# Reading the interface between a minibinder and a polyketide cyclase

The target is a polyketide cyclase from Actinomycetes, or possibly one domain of it. The site combines a strand near its N-terminus, a helical stretch near its C-terminus and neighbouring loops.

Target sequence: MAASMVRFESRTVIRRPASEVFERLADLPGYRQWMHRDGVFAGTELTSLPPIRAGTTYVDRTRMGRFVGEVTEHVPATRIAFSETLTWFGRPLTQARPSYVLEADGDSTVVHHVAEAELYGPMRLLKPAAAWMSTRERTHTLASLKRSLEGE

Our first lead, an 87-residue minibinder: MEDVTIDLRSSGSFVITQRYDGEESIMRLPADAFIETTAEIIKANVIGDAKFVLGPGIKVEDLPGGTFIIRRASGEPVFRVTIREVD

Backbone model:
Amino acid sequence: MAASMVRFESRTVIRRPASEVFERLADLPGYRQWMHRDGVFAGTELTSLPPIRAGTTYVDRTRMGRFVGEVTEHVPATRIAFSETLTWFGRPLTQARPSYVLEADGDSTVVHHVAEAELYGPMRLLKPAAAWMSTRERTHTLASLKRSLEGE
Amino acid sequence: MEDVTIDLRSSGSFVITQRYDGEESIMRLPADAFIETTAEIIKANVIGDAKFVLGPGIKVEDLPGGTFIIRRASGEPVFRVTIREVD
């Protein structure tokens, strides 16, 4: 199946230690508490047993369907990465690899967020509006992370 | 209000830059990732998406330079979108 690659990148500074930022990002079932908004995301459920680590599996429920995912990197206070796939009727539509890299900066953390996605089949015909919505969703996720940690 | 710039290249590739909460996010799409489109089609799709997010009664204010503001029915500005055709 032929694929096309899209790439998102962003950064922010969160006025909390990297360990605290990492713990929030690693708490997948807790995402619902701070990511809740008018986007497409509804929540995350683990499908493997705690504790959360590299190899942990999960399902994200979204208005587009279920993304089935795995934690691919789990380096405390430093880095967390995922691989997740949206499948319709047994066919993959997209595979995304979001990651967060944390750099301590005194009492604050610089968060680098990157997401690459492969688009398959009909998804390769992505309309600009869908790209804009995806960009907005990820931008707002990073901003919501910051607000939740800084006490907003 | 959110600021969005969409740079459309003649190749069909484009870059979406979004500024929110003082920070910048960038989405890069290669030409083979989507149906080729024009600035007019992009604008129509953004307005349609804004209706989905904000409800059908939104207001659109055109500005010079390929820019437009999308407002809630109440008049509150939410998006400032600039579409640029670049090389």

The binder's third strand pairs with target Arg7 and Glu9, while its second strand and helix meet the helical stretch around target Trp132. Every structure and binding outcome here comes from prediction, not measurement.

## Tyr20Leu

Say we engineer Tyr20Leu into the binder. Gain, loss, or no real change in binding?

Result: A large predicted loss. Binder Tyr20 lies against target Thr139, His140 and Ala143. Leucine may lack the reach or polarity for this patch, but the mutant cannot be placed reliably.

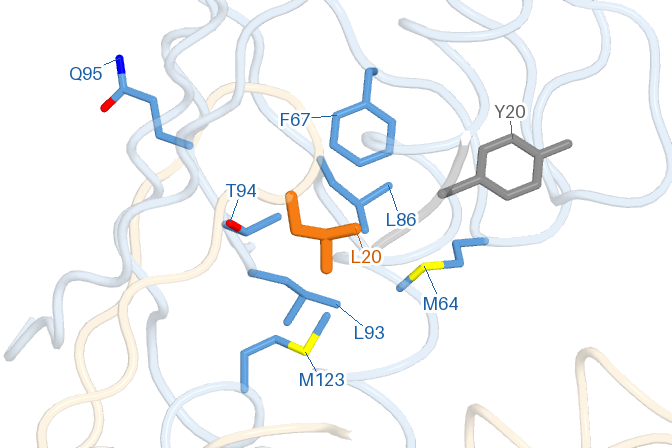
Tyr20Leu overlaid on the earlier pose, with the old side chain gray, the new one orange and target residues, including Met64, Phe67 and Leu86, blue. Here and below, any dashes link polar atoms that lie close in one sampled model; the text goes by what most predictions agree on, which may be fewer bonds.

## Ile26Tyr, Pro30Ile and Ile42Asn

How should a mutant with Ile26Tyr, Pro30Ile and Ile42Asn rank against the current lead?

Result: Far below it in predicted binding. In the lead, Ile26 pairs with the backbone of target Glu9, Pro30 meets target Met5 and Val6, and Ile42 meets target Pro128. With no dependable mutant structure, we cannot divide the blame.

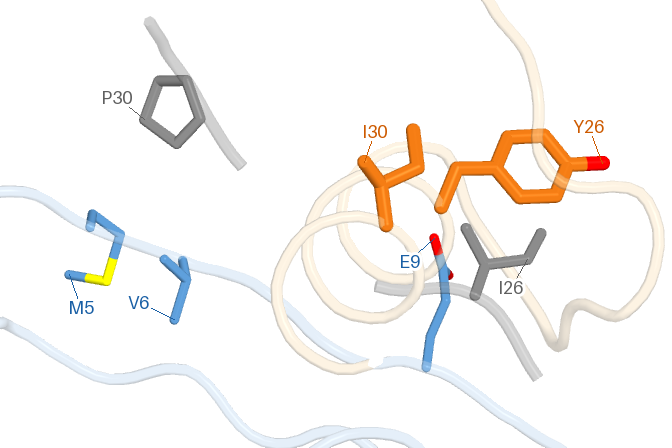
Pro30Ile and Ile26Tyr with target Met5, Val6 and Glu9.

## Val4Met, Tyr20Ser and Asp21Trp

Would you expect Val4Met, Tyr20Ser and Asp21Trp to destabilise the complex?

Result: Yes, severe destabilisation is predicted, and the pose is uncertain. Binder Val4 originally touches target Trp132, and Asp21 grazes target Lys146. Losing the Tyr20 ring again is a plausible cause, though not isolated here.

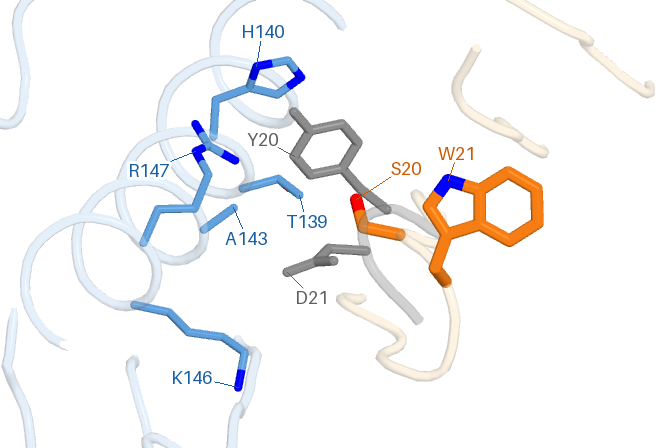
Tyr20Ser and Asp21Trp with target His140, Ala143 and Lys146.

## Gln18Pro

Suppose we introduce Gln18Pro. Gain, loss, or no real change?

Result: A large computed loss, with no trustworthy pose. Binder Gln18 rests against target Arg136 and Thr139. Proline lacks a backbone NH and probably distorts the second strand.

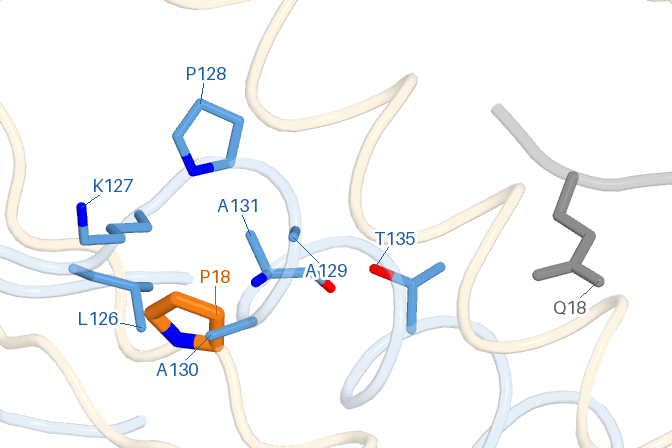
Gln18Pro overlaid on the earlier pose, with target Pro128, Ala131 and Thr135.

## Glu2Leu, Glu24Arg and Val46Phe

Where should Glu2Leu, Glu24Arg and Val46Phe together rank?

Result: Far below the current lead in modelled binding. Leucine cannot reproduce Glu2's salt bridge to target Arg136 or hydrogen bond to target His140. Yet the other positions also make contacts, Glu24 with target Ser10 and Val46 with target Trp132, and the unsettled pose leaves the cause open.

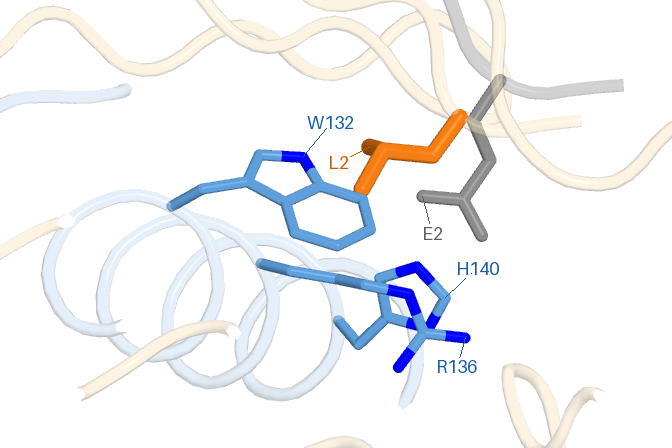
Glu2Leu with target Trp132, Arg136 and His140.

## Asp49Ala

Would you expect Asp49Ala to destabilise the complex?

Result: No, it is predicted to be greatly stabilised. On the binder's helix, Asp49 presses a charge against nonpolar target Ala129, Trp132 and Met133. Alanine keeps the first two contacts and probably avoids the cost of stripping water from a carboxylate. Nearby, binder Ala50 now meets target Trp132, and Phe52 gains a backbone hydrogen bond to target Arg63. This becomes the current lead.

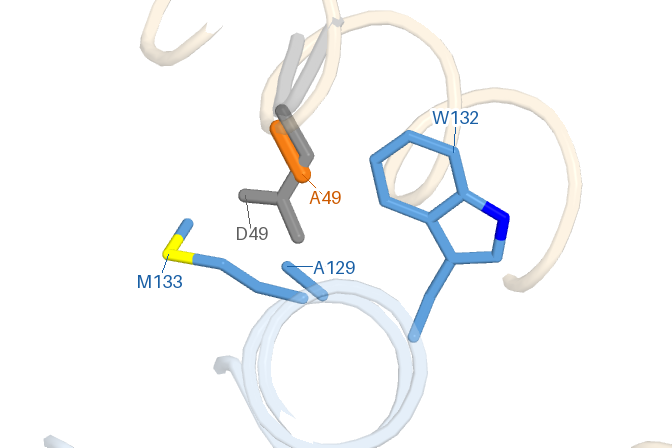
Asp49Ala with target Ala129, Trp132 and Met133.

## Arg72Met

Say we add Arg72Met. Gain, loss, or no real change?

Result: A predicted loss. Arg72, in a binder loop, forms a salt bridge with target Asp38. Neutral methionine finds no lasting partner, suggesting that the charge matters.

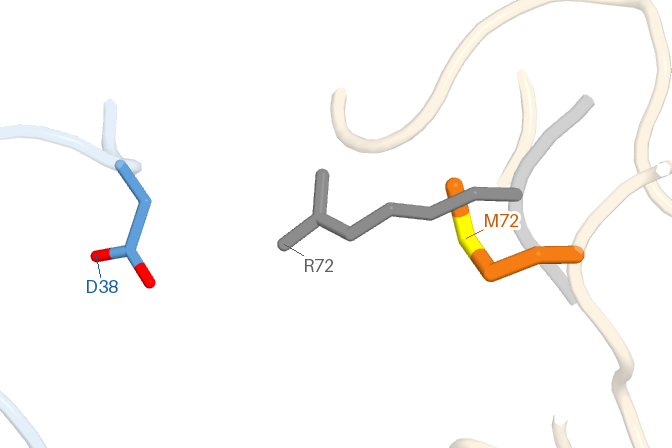
Arg72Met with target Asp38.

## Leu29Ala

How should Leu29Ala rank against the current lead?

Result: Above it in predicted binding. Leu29, on the third strand, contacts target Val6, Lys127 and Ala131, whereas alanine only brushes the surface. Binder Phe14 gains contact with that same Lys127 and Ala131, so trimming the leucine may let its neighbours settle better. We carry this mutant forward.

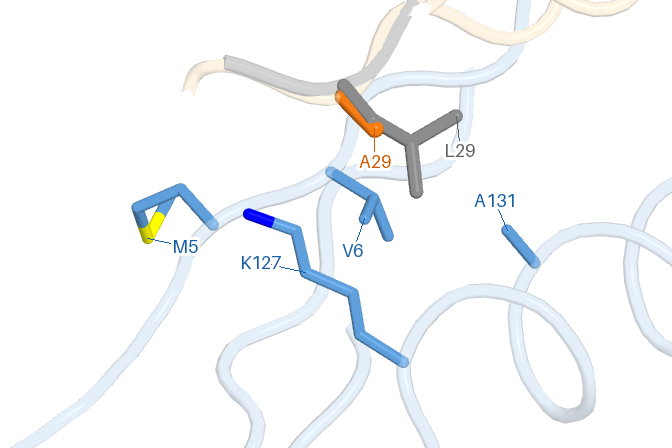
Leu29Ala with target Val6, Lys127 and Ala131.

## Ile16Ser, Met27Tyr and Ala31Lys

Should Ile16Ser, Met27Tyr and Ala31Lys destabilise the complex?

Result: Yes, strongly, by prediction. Ser16 gives up isoleucine's packing against target Ala131 and Trp132. Tyr27 loses methionine's contacts with target Arg7, Phe8 and Ser134, and Lys31 loses a glancing one with target Lys127. Poorer nonpolar packing is a likely shared cause.

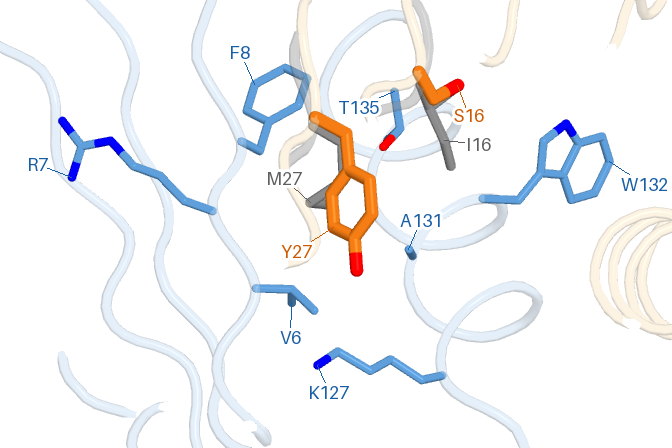
Met27Tyr and Ile16Ser with target Phe8, Ala131 and Trp132.

## Phe34Asp

Suppose we make Phe34Asp. Gain, loss, or no real change?

Result: A large predicted loss, without a reliable pose. In the current lead, Phe34 has no persistent target contact, so contacts do not explain this. Aspartate might disturb the binder's loop.

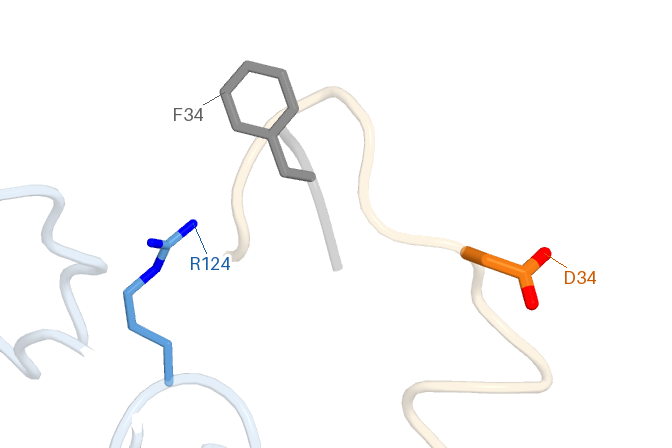
Phe34Asp with target Arg124.

## Phe79Arg

Where should Phe79Arg rank?

Result: About level with the current lead in computed binding. On the sixth strand, arginine keeps the packing against target Trp132 and Arg136 and adds a hydrogen bond to target His140. That may be offset by repulsion from Arg136, which also loses its salt bridge to binder Glu2. The lead stands.

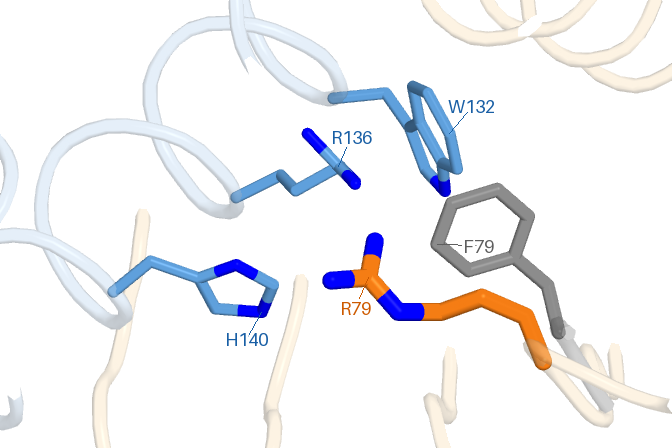
Phe79Arg with target Trp132, Arg136 and His140.

## Phe52Tyr

Would you expect Phe52Tyr to destabilise the complex?

Result: No, predicted stability stays about the same. From the binder's helix, either ring lies against target Arg63, Met64 and Met133. Tyrosine trades contact with target Val40 for another hydrogen bond to Arg63, and is not kept.

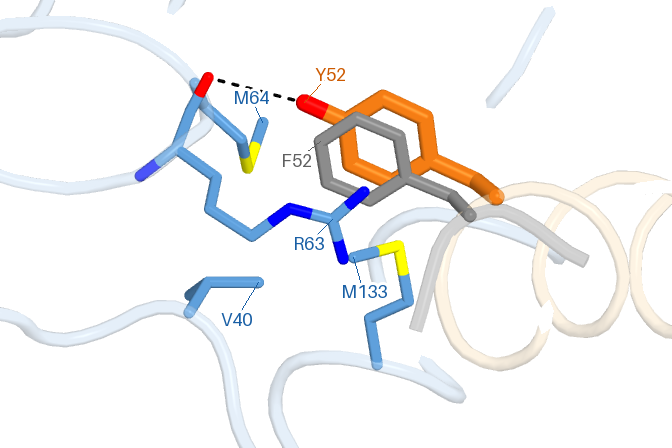
Phe52Tyr with target Val40, Arg63, Met64 and Met133.

## Ile26Tyr

Say we engineer Ile26Tyr alone. Gain, loss, or no real change?

Result: No real change is predicted. Backbone pairing with target Glu9 survives, and added packing there brings no evident benefit. Isoleucine stays. Suspicion for the earlier triple mutant shifts toward Pro30Ile or Ile42Asn, although the background differs.

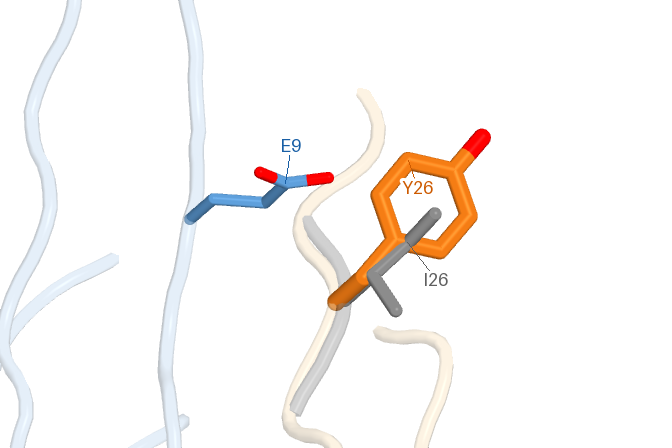
Ile26Tyr with target Glu9.

## Tyr20His, Glu23Ile and Phe79Ser

How should Tyr20His, Glu23Ile and Phe79Ser together rank?

Result: Above the current lead in predicted binding. Binder Glu23 touches only target Thr12, while isoleucine also reaches target Thr139, Leu142 and Ala143. His20 retains only the contact with target His140, and Ser79 leaves target Arg136 and merely skims Trp132. Broader nonpolar packing at position 23 may help, but no mutant isolates it. All three substitutions go forward.

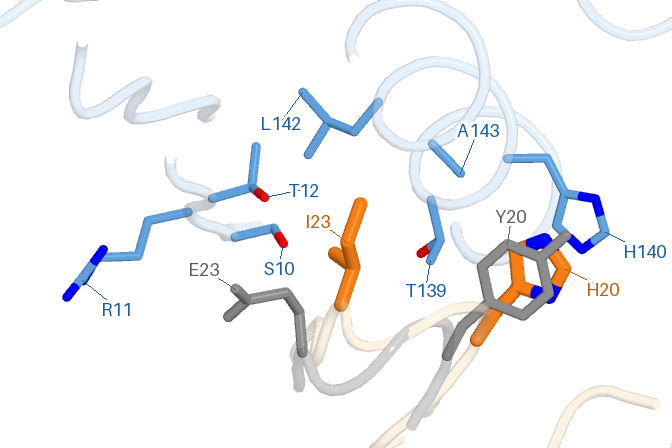
Glu23Ile and Tyr20His with target Thr12, His140, Leu142 and Ala143.

## His20Arg

Would His20Arg destabilise the complex?

Result: No, modelled stability is about unchanged. Arginine still lies against target His140 and adds a hydrogen bond to it, while binder Met27 loses contact with target Thr135. Histidine remains.

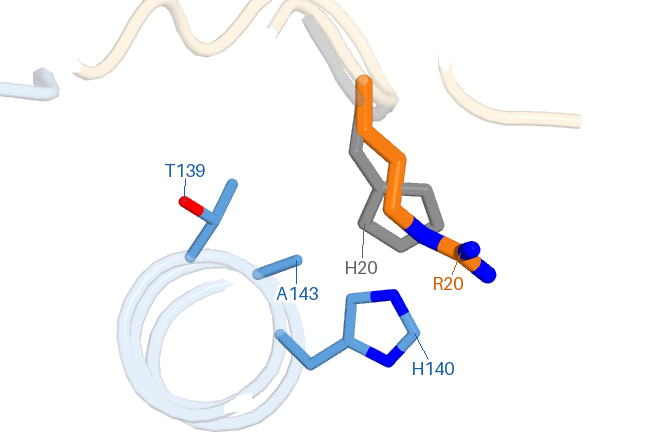
His20Arg with target Thr139, His140 and Ala143.

## Ile16Trp

Suppose we try Ile16Trp. Gain, loss, or no real change?

Result: A predicted loss. Both side chains contact target Ala131, Trp132 and Thr135, and the binder's helix even gains packing, so contacts offer no explanation. The bulky indole may strain the fit.

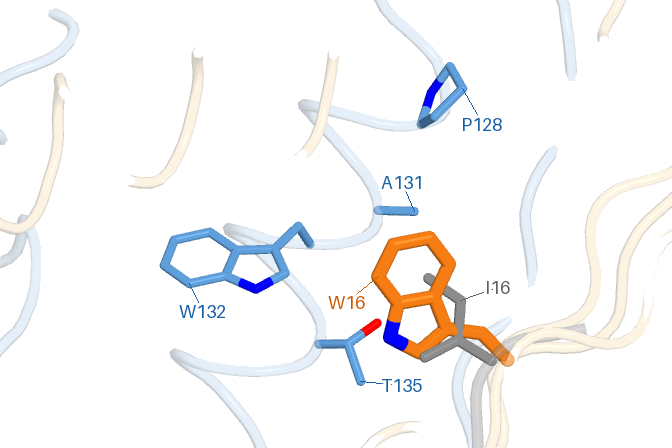
Ile16Trp with target Ala131, Trp132 and Thr135.

## Val4Met

Where should Val4Met rank?

Result: About level with the current lead in predicted binding. Methionine reaches from the first strand to target Trp132, which valine now only grazes, but binder Ile16 loses that contact. The exchange may cancel out, and valine stays.

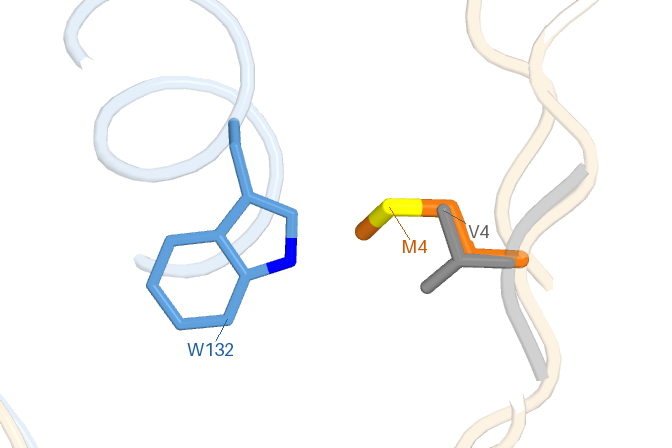
Val4Met with target Trp132.

## Gln18Met, Ile26Thr and Gly48Leu

Would you expect Gln18Met, Ile26Thr and Gly48Leu to destabilise the complex?

Result: No, computed stability is much the same. Met18 replaces a hydrogen bond to the backbone of target Arg136 with packing, Thr26 preserves the pairing with target Glu9, and Leu48 just brushes target Leu126. None is kept.

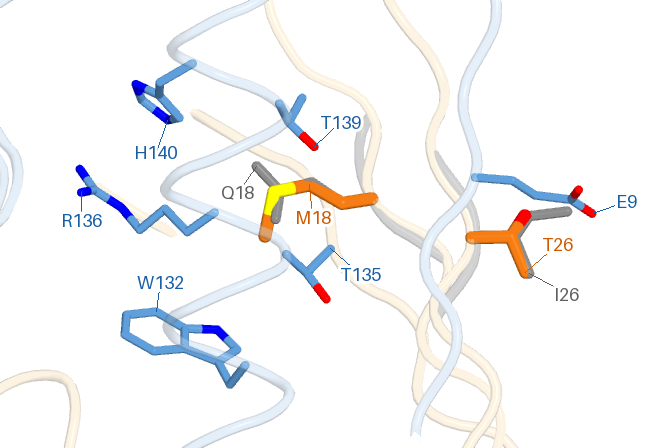
Gln18Met and Ile26Thr with target Glu9, Thr135, Arg136 and Thr139.

## What this target wants

The best design carries Tyr20His, Glu23Ile, Leu29Ala, Asp49Ala and Phe79Ser, and is predicted to bind far better than the start.

Its sequence: MEDVTIDLRSSGSFVITQRHDGIESIMRAPADAFIETTAEIIKANVIGAAKFVLGPGIKVEDLPGGTFIIRRASGEPVSRVTIREVD

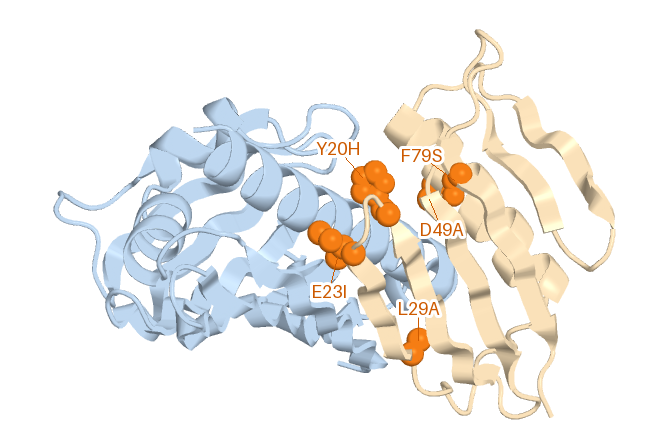
The whole final complex, with the target pale blue, the binder pale orange and side chains that differ from the start as orange spheres.

The predictions favor a binder strand paired with target Arg7 and Glu9, where binder position 26 tolerates varied side chains. Nonpolar Ile23 and Met27 bridge from that target strand to the helical stretch, though neither is tested alone. Around target Ala129 to Trp132, they favor modest nonpolar side chains: alanine at binder positions 49 and 29, and isoleucine at 16. Binder Arg72 complements target Asp38, phenylalanine or tyrosine suits position 52, and histidine or arginine serves at 20 alongside Ile23.

The predictions argue against aspartate at binder positions 49 and 34, proline at 18, tryptophan at 16, removing the charge at 72 and, at least in the starting background, leucine at 20.